The surface this antibody Fv covers on YbgF, a bacterial Tol-Pal system protein, is mostly helical: an aromatic patch with polar side chains to one side and an acidic loop to the other. Every structure and binding effect described here is computed, not measured.

Target: MTGDANTDYNAAIALVKDASRQDDAMVAFQNFVKKYPDSTYQPNANYWLGQLNYNKGKKDDAAFYFASVGEELPEIAKSA

Starting Fv: VH: QITLKESGPTLVKPTQTLTLTCTVSGFSLTSYDVHWIRQPPGKALEWLGVIFIFGFKRYNAAFMSRLTITKDNSKNQVVLTMNNMDPVDTATYYCARTDHLDQYADYWGQGTLVTVSS VL: DIQMTQSPSSLSASVGDRVTITCKASQDIGSMLAWYQQKPGKAPKLLIYDASNRYTGVPDRFSGSGYGTDFTFTISSLQPEDIATYFCQQSGIFPYTFGQGTKLEIK

Predicted structure:
Amino acid sequence: MTGDANTDYNAAIALVKDASRQDDAMVAFQNFVKKYPDSTYQPNANYWLGQLNYNKGKKDDAAFYFASVGEELPEIAKSA
Amino acid sequence: QITLKESGPTLVKPTQTLTLTCTVSGFSLTSYDVHWIRQPPGKALEWLGVIFIFGFKRYNAAFMSRLTITKDNSKNQVVLTMNNMDPVDTATYYCARTDHLDQYADYWGQGTLVTVSS
Amino acid sequence: DIQMTQSPSSLSASVGDRVTITCKASQDIGSMLAWYQQKPGKAPKLLIYDASNRYTGVPDRFSGSGYGTDFTFTISSLQPEDIATYFCQQSGIFPYTFGQGTKLEIK
């Protein structure tokens, strides 16, 4: 487990838990999934991106990210 | 009032398929994720998987080859199917909900004990 | 998978005592930890989420703290109705995993 991926993931989580920082959380998770394509955090990061897009009314984008979490796609290897 | 209730057989023979239904009330399956969690007698709880508000699923890899979770939003039902049951699968099975914004389970069903034996 | 190790596995205490239970994660999970109470024959109840936040309706004698890998659950003044098994759960990475539980008894 890389300390950088874990550190960046937890920093993004802190942003998502702050109601005033949801846009920052979105950017942080978008950057995370690009920077760490092999991280075991990928499914969880896509889950949060799904939630954040859902809260903004972006239901098609939310569905995309939730599909990247699920088992019906080989998503863990392909969500990047 | 928010409730979840597990129903299905309480005795299953080895190699058979278990099907459990979680019937929910007081909330919509379009607003909350539902998880399946089991507890073998005297052992820790084991997370089996989740079905999300949009119907996509994530399974624990240890069970993924024999586990299916489905739901019907209009019937307020979430269904667990587990193939090839073994005596080690004997456990109390729970369904529980989480807010789609976080992953802590604020309401649980009462649980159903499923015994796997000849 | 993240292993959650609770300590102790059981304990006995008197009404009014301060009770402390610990949970250790095998890797850093930030604050993504919950504590549950389970009475015999009953469903688990959520007490603490995000390591330190009391769930709605939970008495203020229950508290949680910690970040990263080391977490603590405390009952500040034990009451008779607090007899139960307590367990932690991490929600930081799939699959979610639980501690083995701590059985709490009244002397």

H: and L: mark the binder's heavy and light chains, and unprefixed residues belong to the target. Numbering is sequential along each chain. At the start, CDR-H2 spans the aromatic patch and reaches Glu71, CDR-H3 meets Tyr47 and Gln51, and the light chain covers Asn6 to Lys17 and Thr40 to Asn44. Each trial modifies the best design so far, the baseline.

Trial 1 makes L:F94L in CDR-L3, where the phenylalanine rests on Pro43 and Asn44 and its backbone hydrogen-bonds to Asn44. Predicted binding is reduced. The variant cannot be placed reliably, but leucine may cover this spot less well than a flat ring.

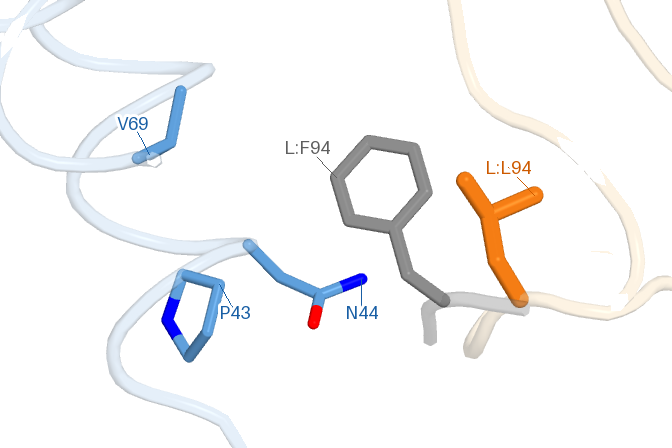
L:F94L beside Pro43, Asn44 and Val69, with the old side chain gray, the new one orange and target residues blue. Throughout, dashed lines are the polar contacts of just the one model drawn; the description keeps to bonds found in a majority of the models.

Trial 2 tests H:D102H, at a CDR-H3 aspartate that only grazes Trp48. Predicted binding is essentially unchanged, and the baseline stays. Histidine finds no lasting contact, so this side chain probably contributes little directly.

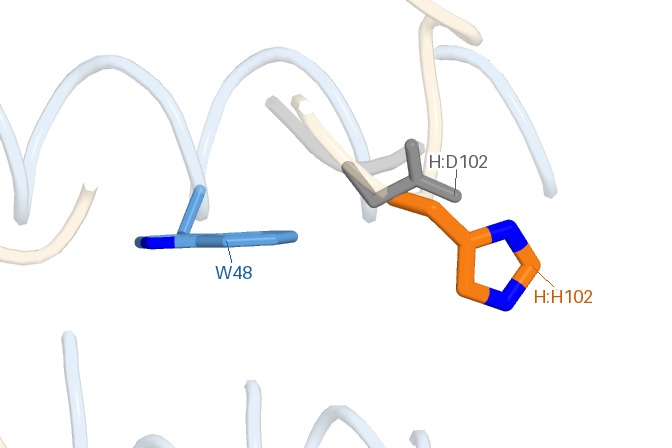
H:D102H near target Trp48.

Trial 3 pairs L:G92N with L:Y96F. The glycine backbone hydrogen-bonds to Tyr9 and Asn44, while the tyrosine brushes Asn44. The modelled interaction gets stronger, and both edits are kept. L:Asn92 retains the backbone bonds, lies against Tyr9 and adds hydrogen bonds to Asn10 and Tyr41, although bonds from H:Gln103 to Tyr47 and L:Asp28 to Asn10 disappear. Since L:Phe96 remains marginal, the new amide is the likelier contributor, but neither edit is tested alone.

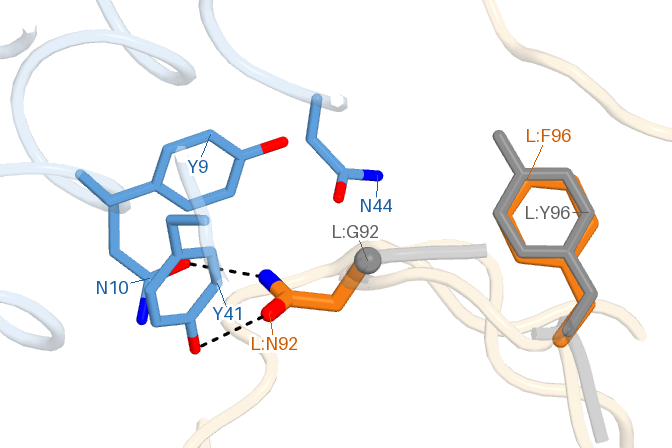
L:G92N and L:Y96F with target Tyr9, Asn10, Tyr41 and Asn44.

Trial 4 combines H:I53Y and H:H100D. The CDR-H2 isoleucine touches Tyr54; the CDR-H3 histidine leans on Gln51 and bonds to Tyr47 through its backbone. Predicted binding stays about level, so neither is adopted. H:Tyr53 hydrogen-bonds to Gln51 and reaches Phe66, whereas H:Asp100 scarcely meets Gln51. Gains and losses may cancel.

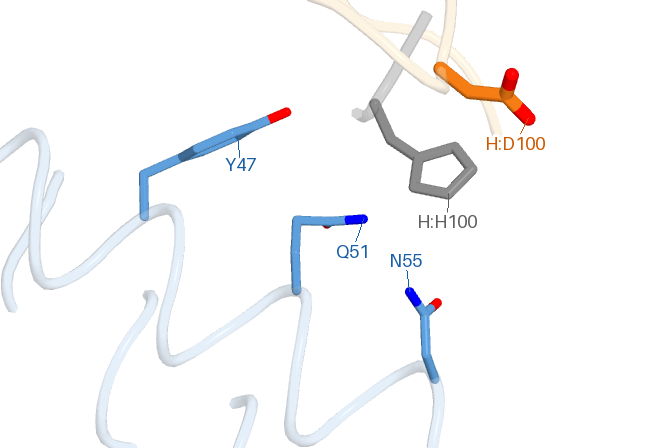
H:H100D beside target Tyr47, Gln51 and Asn55.

Trial 5 brings H:F54N, H:Y59I and L:D28Y. In CDR-H2, H:Phe54 nestles among Tyr54, Ala62 and Phe66, and H:Tyr59 contacts Glu71; in CDR-L1, the L:Asp28 backbone bonds to Asn6 and Asn10. The set is predicted to destabilize the complex severely, and no dependable binding geometry emerges. Putting a small amide into a hydrophobic patch is a plausible cause, though any of the three could contribute.

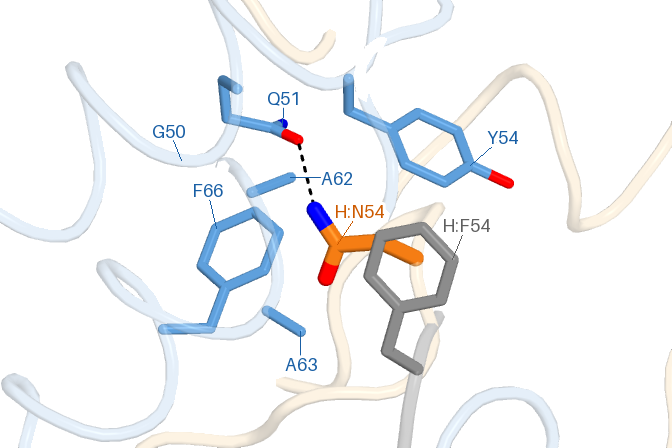
H:F54N among target Tyr54, Ala62, Ala63 and Phe66.

Trial 6 makes H:F52I, replacing a CDR-H2 ring that lies against Tyr47 and Val69. Predicted binding is greatly improved, giving a new baseline. Isoleucine keeps both partners and adds Phe66. Elsewhere, H:Asp33 gains a hydrogen bond to Tyr47, H:Gln103 meets Trp48, and L:Asp28 recovers its bond to Asn10. The compact, branched side chain probably lets the surrounding loops seat better.

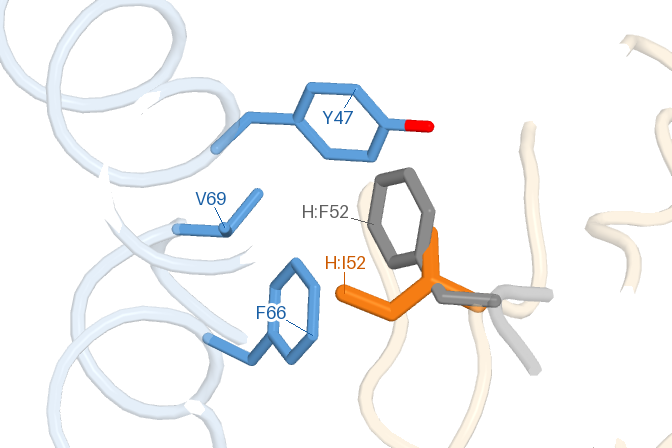
H:F52I against target Tyr47, Phe66 and Val69.

Trial 7 couples H:I52F with H:A105L. The isoleucine contacts Tyr47, Phe66 and Val69, while the CDR-H3 alanine has no regular target partner. The modelled interaction gets much weaker. The restored phenylalanine loses Phe66, and H:Leu105 engages nothing on the target. Given trial 6, the reversion likely explains much of the drop.

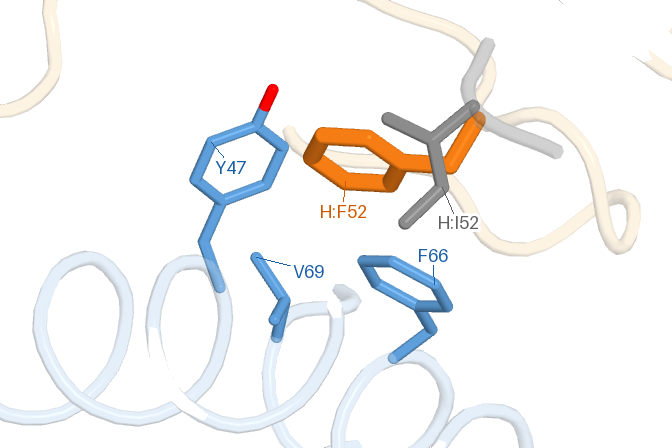
H:I52F with target Tyr47, Phe66 and Val69.

Trial 8 takes H:I53Y alone, with the isoleucine now touching both Tyr54 and Phe66. This edit is expected to hurt. Tyrosine keeps those contacts and hydrogen-bonds to Gln51, but neighbouring H:Phe54 loses Ala62. In this setting the larger ring may displace its neighbour, at a cost the extra bond does not repay.

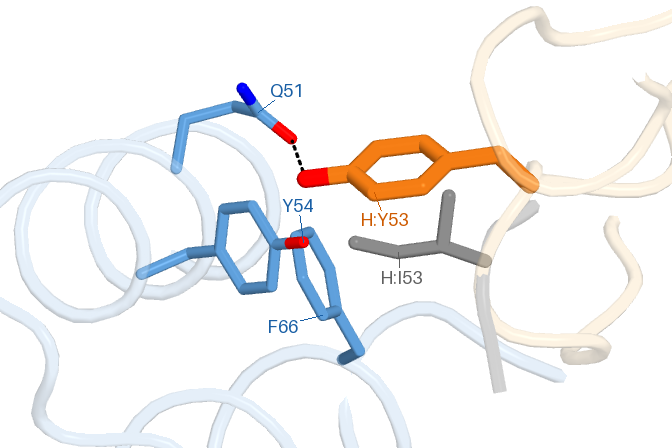
H:I53Y beside target Gln51, Tyr54 and Phe66.

Trial 9 joins H:I53Y to H:D102G and L:F94Y. The isoleucine sits on Tyr54 and Phe66, the aspartate has no stable contact, and the phenylalanine covers Pro43, Asn44 and Val69. Together they are predicted to stabilize the complex, and all three carry forward. H:Tyr53 again bonds to Gln51, H:Gly102 skims Tyr47, and L:Tyr94 preserves the old ring's contacts. Because H:I53Y alone was unfavourable, the gain seems to need one or both companions. Glycine might relax CDR-H3, but the contacts do not settle it.

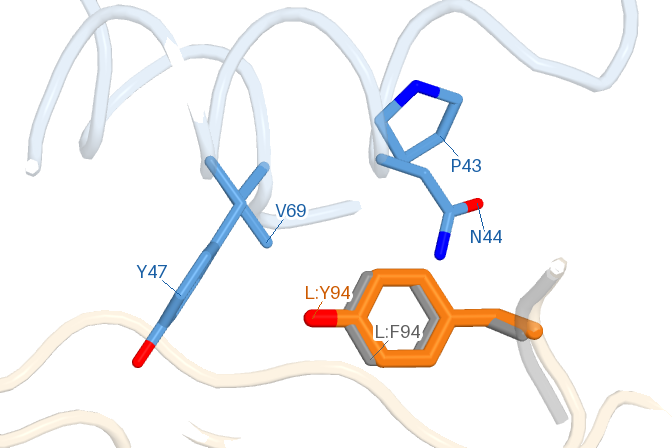
L:F94Y with target Pro43, Asn44, Tyr47 and Val69.

Trial 10 introduces H:R58F and L:D28Q. The CDR-H2 arginine lies along Pro43, hydrogen-bonds to the Val69 backbone and forms a salt bridge with Glu71; the aspartate holds Asn6 and Asn10 through its backbone. Predicted binding is sharply reduced. H:Phe58 touches Pro43 and Val69 but cannot make either polar link, and H:Tyr59 loses its backbone bond to Glu71. That loss probably outweighs the extra bond from L:Gln28 to Asn10.

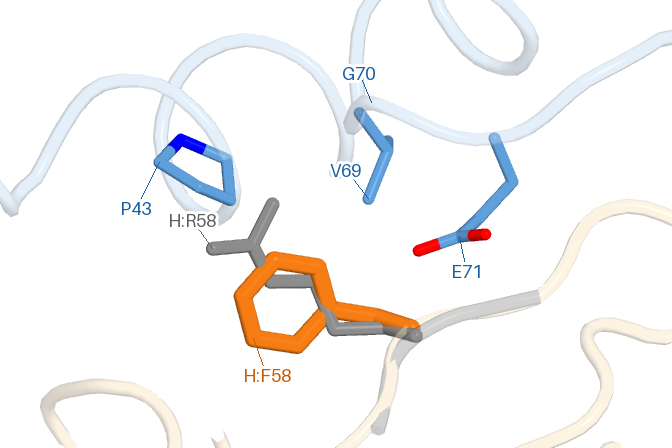
H:R58F near target Pro43, Val69, Gly70 and Glu71.

Trial 11 makes H:H100L, H:Q103L and L:Q27Y. The histidine now only grazes Gln51, H:Gln103 rests on Trp48, and L:Gln27 in CDR-L1 hydrogen-bonds to Tyr41. The modelled interaction weakens. H:Leu100 makes a backbone bond to Gln51 and H:Leu103 keeps Trp48, but L:Tyr27 gives up Tyr41 and hardly reaches Asn6. The missing bond may matter, as may contacts lost elsewhere with Ala62 and Glu71.

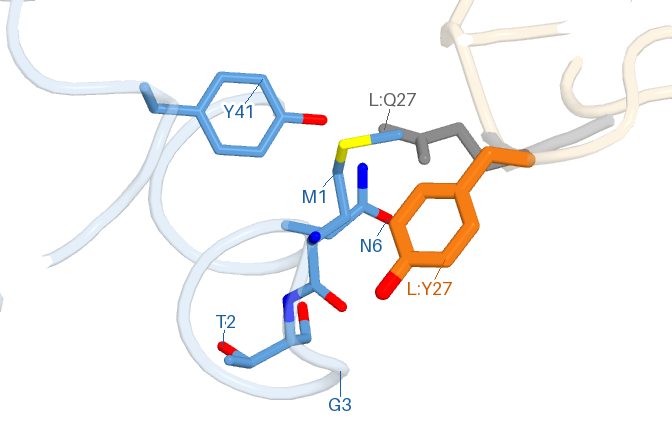
L:Q27Y near target Asn6, Tyr41 and the N-terminal residues.

Trial 12 tries L:D28N, at the residue whose backbone bonds to Asn6 and Asn10. There is no appreciable change in predicted binding, and the aspartate stays. Asparagine makes the same bonds, suggesting that the charge is dispensable here.

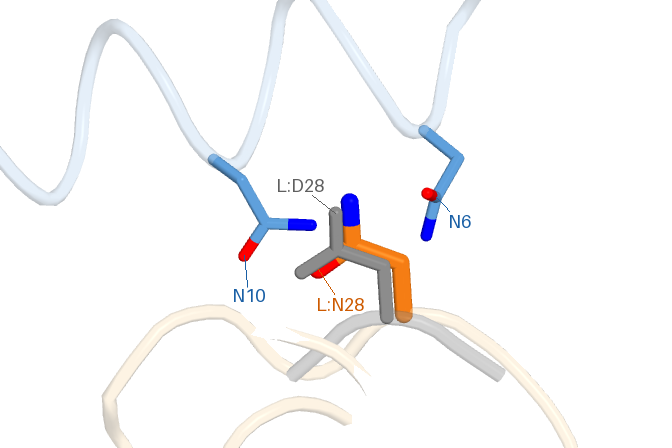
L:D28N beside target Asn6 and Asn10.

Trial 13 pairs H:F54W with L:N92P. The phenylalanine fits against Tyr54, Ala62, Ala63 and Phe66, and the asparagine bonds to Tyr9, Asn10 and Tyr41. The pair is expected to hurt badly, and the variant has no trustworthy placement. Tryptophan may be too bulky, while proline lacks both the side-chain amide and a backbone NH; either could be responsible.

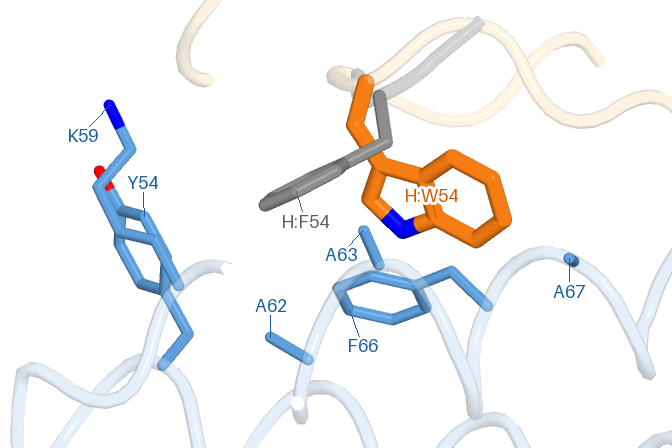
H:F54W laid onto the baseline's pose, among target Tyr54, Ala62, Ala63 and Phe66.

Trial 14 makes H:K57M, at a CDR-H2 lysine now forming a salt bridge with Glu75. The modelled interaction is about as strong as before, so the baseline stands. Methionine merely brushes Val69, Gly70 and Glu71. The bridge is apparently worth little, perhaps because water competes for these charges.

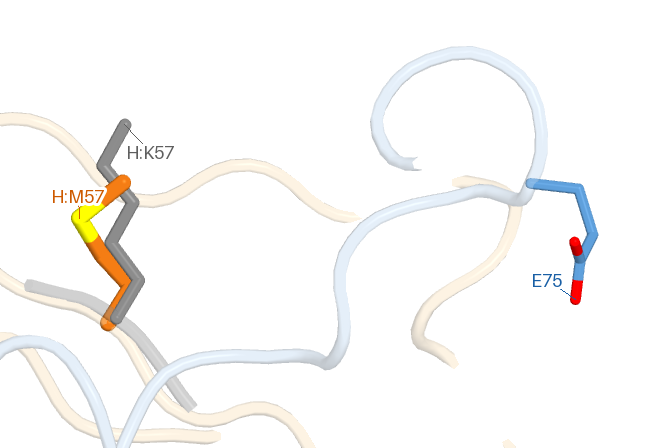
H:K57M near target Glu75.

Trial 15 combines H:D33L and H:Q103R. The CDR-H1 aspartate touches and hydrogen-bonds to Tyr47, and the glutamine lies on Trp48. A large destabilization of the complex is predicted, with no reliable structure to inspect. Leucine cannot accept a bond from the tyrosine hydroxyl, and arginine might bring positive charge close to Lys17, but these possibilities cannot be separated.

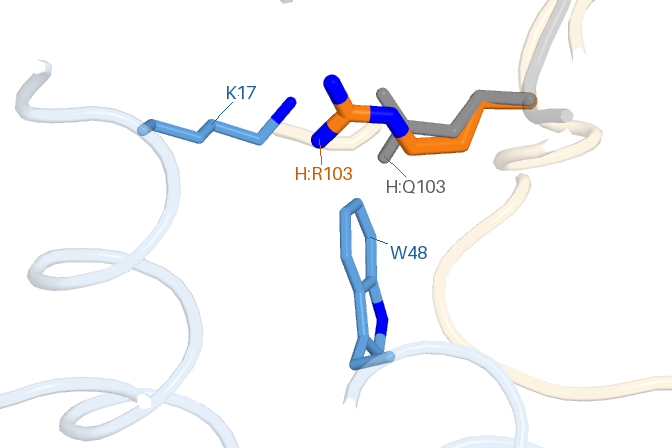
H:Q103R laid onto the baseline's pose, with target Lys17 and Trp48.

Trial 16 tests H:Y53I with H:A105F. The tyrosine bonds to Gln51 and contacts Tyr54 and Phe66; the alanine has no steady partner. Predicted binding is roughly unchanged, and neither edit is kept. H:Ile53 retains Tyr54 and Phe66, H:Ile52 regains Val69, and H:Phe105 makes no lasting contact. The Gln51 bond therefore looks optional.

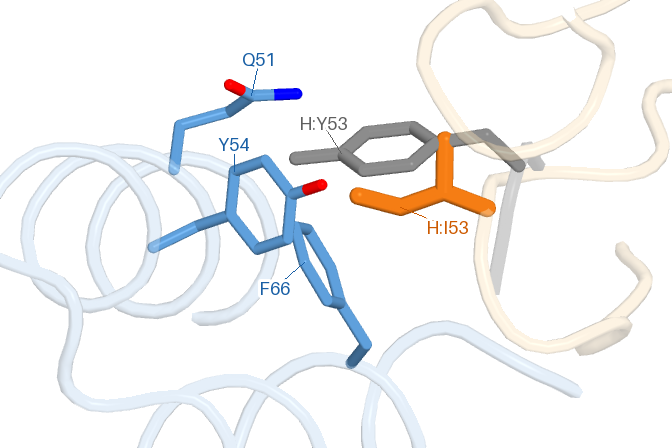
H:Y53I beside target Gln51, Tyr54 and Phe66.

The best design is the one from trial 9, with predicted binding greatly improved over the start. It carries H:F52I, H:I53Y, H:D102G, L:G92N, L:F94Y and L:Y96F, and its interface is modelled with confidence.

Final Fv: VH: QITLKESGPTLVKPTQTLTLTCTVSGFSLTSYDVHWIRQPPGKALEWLGVIIYFGFKRYNAAFMSRLTITKDNSKNQVVLTMNNMDPVDTATYYCARTDHLGQYADYWGQGTLVTVSS VL: DIQMTQSPSSLSASVGDRVTITCKASQDIGSMLAWYQQKPGKAPKLLIYDASNRYTGVPDRFSGSGYGTDFTFTISSLQPEDIATYFCQQSNIYPFTFGQGTKLEIK

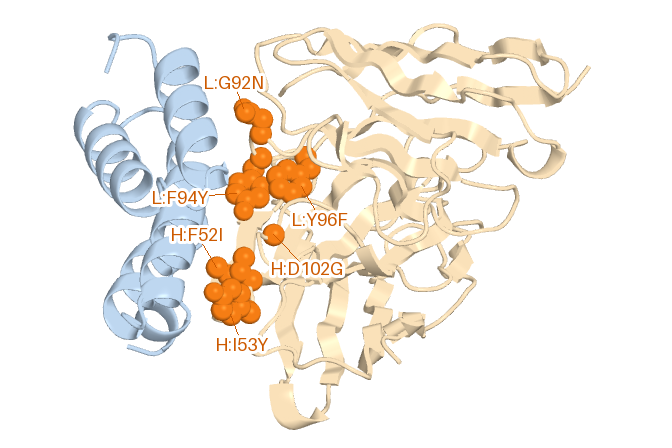
The final complex, with the target pale blue, the binder pale orange and side chains that differ from the start as orange spheres.

Against this target, the predictions favor a closely fitted hydrophobic centre with polar anchors on either side. The clearest preference is for isoleucine over phenylalanine at H:52, against Tyr47 and Phe66. They also favor an aromatic ring over leucine at L:94, above Pro43 and Asn44. With less certainty, since the evidence comes from combined edits, they favor phenylalanine at H:54, arginine at H:58 for Glu71 and the Val69 backbone, aspartate at H:33 for Tyr47, and amides at L:92 and L:27 for the polar surface around Tyr41.

There appears to be more freedom at H:57, H:102 and L:28, and H:53 takes isoleucine or tyrosine depending on the other edits present. The changes to avoid, by these predictions, are enlarging H:52, making H:54 either bulkier or small and polar, and trading the polar anchors for side chains that cannot reproduce their bonds.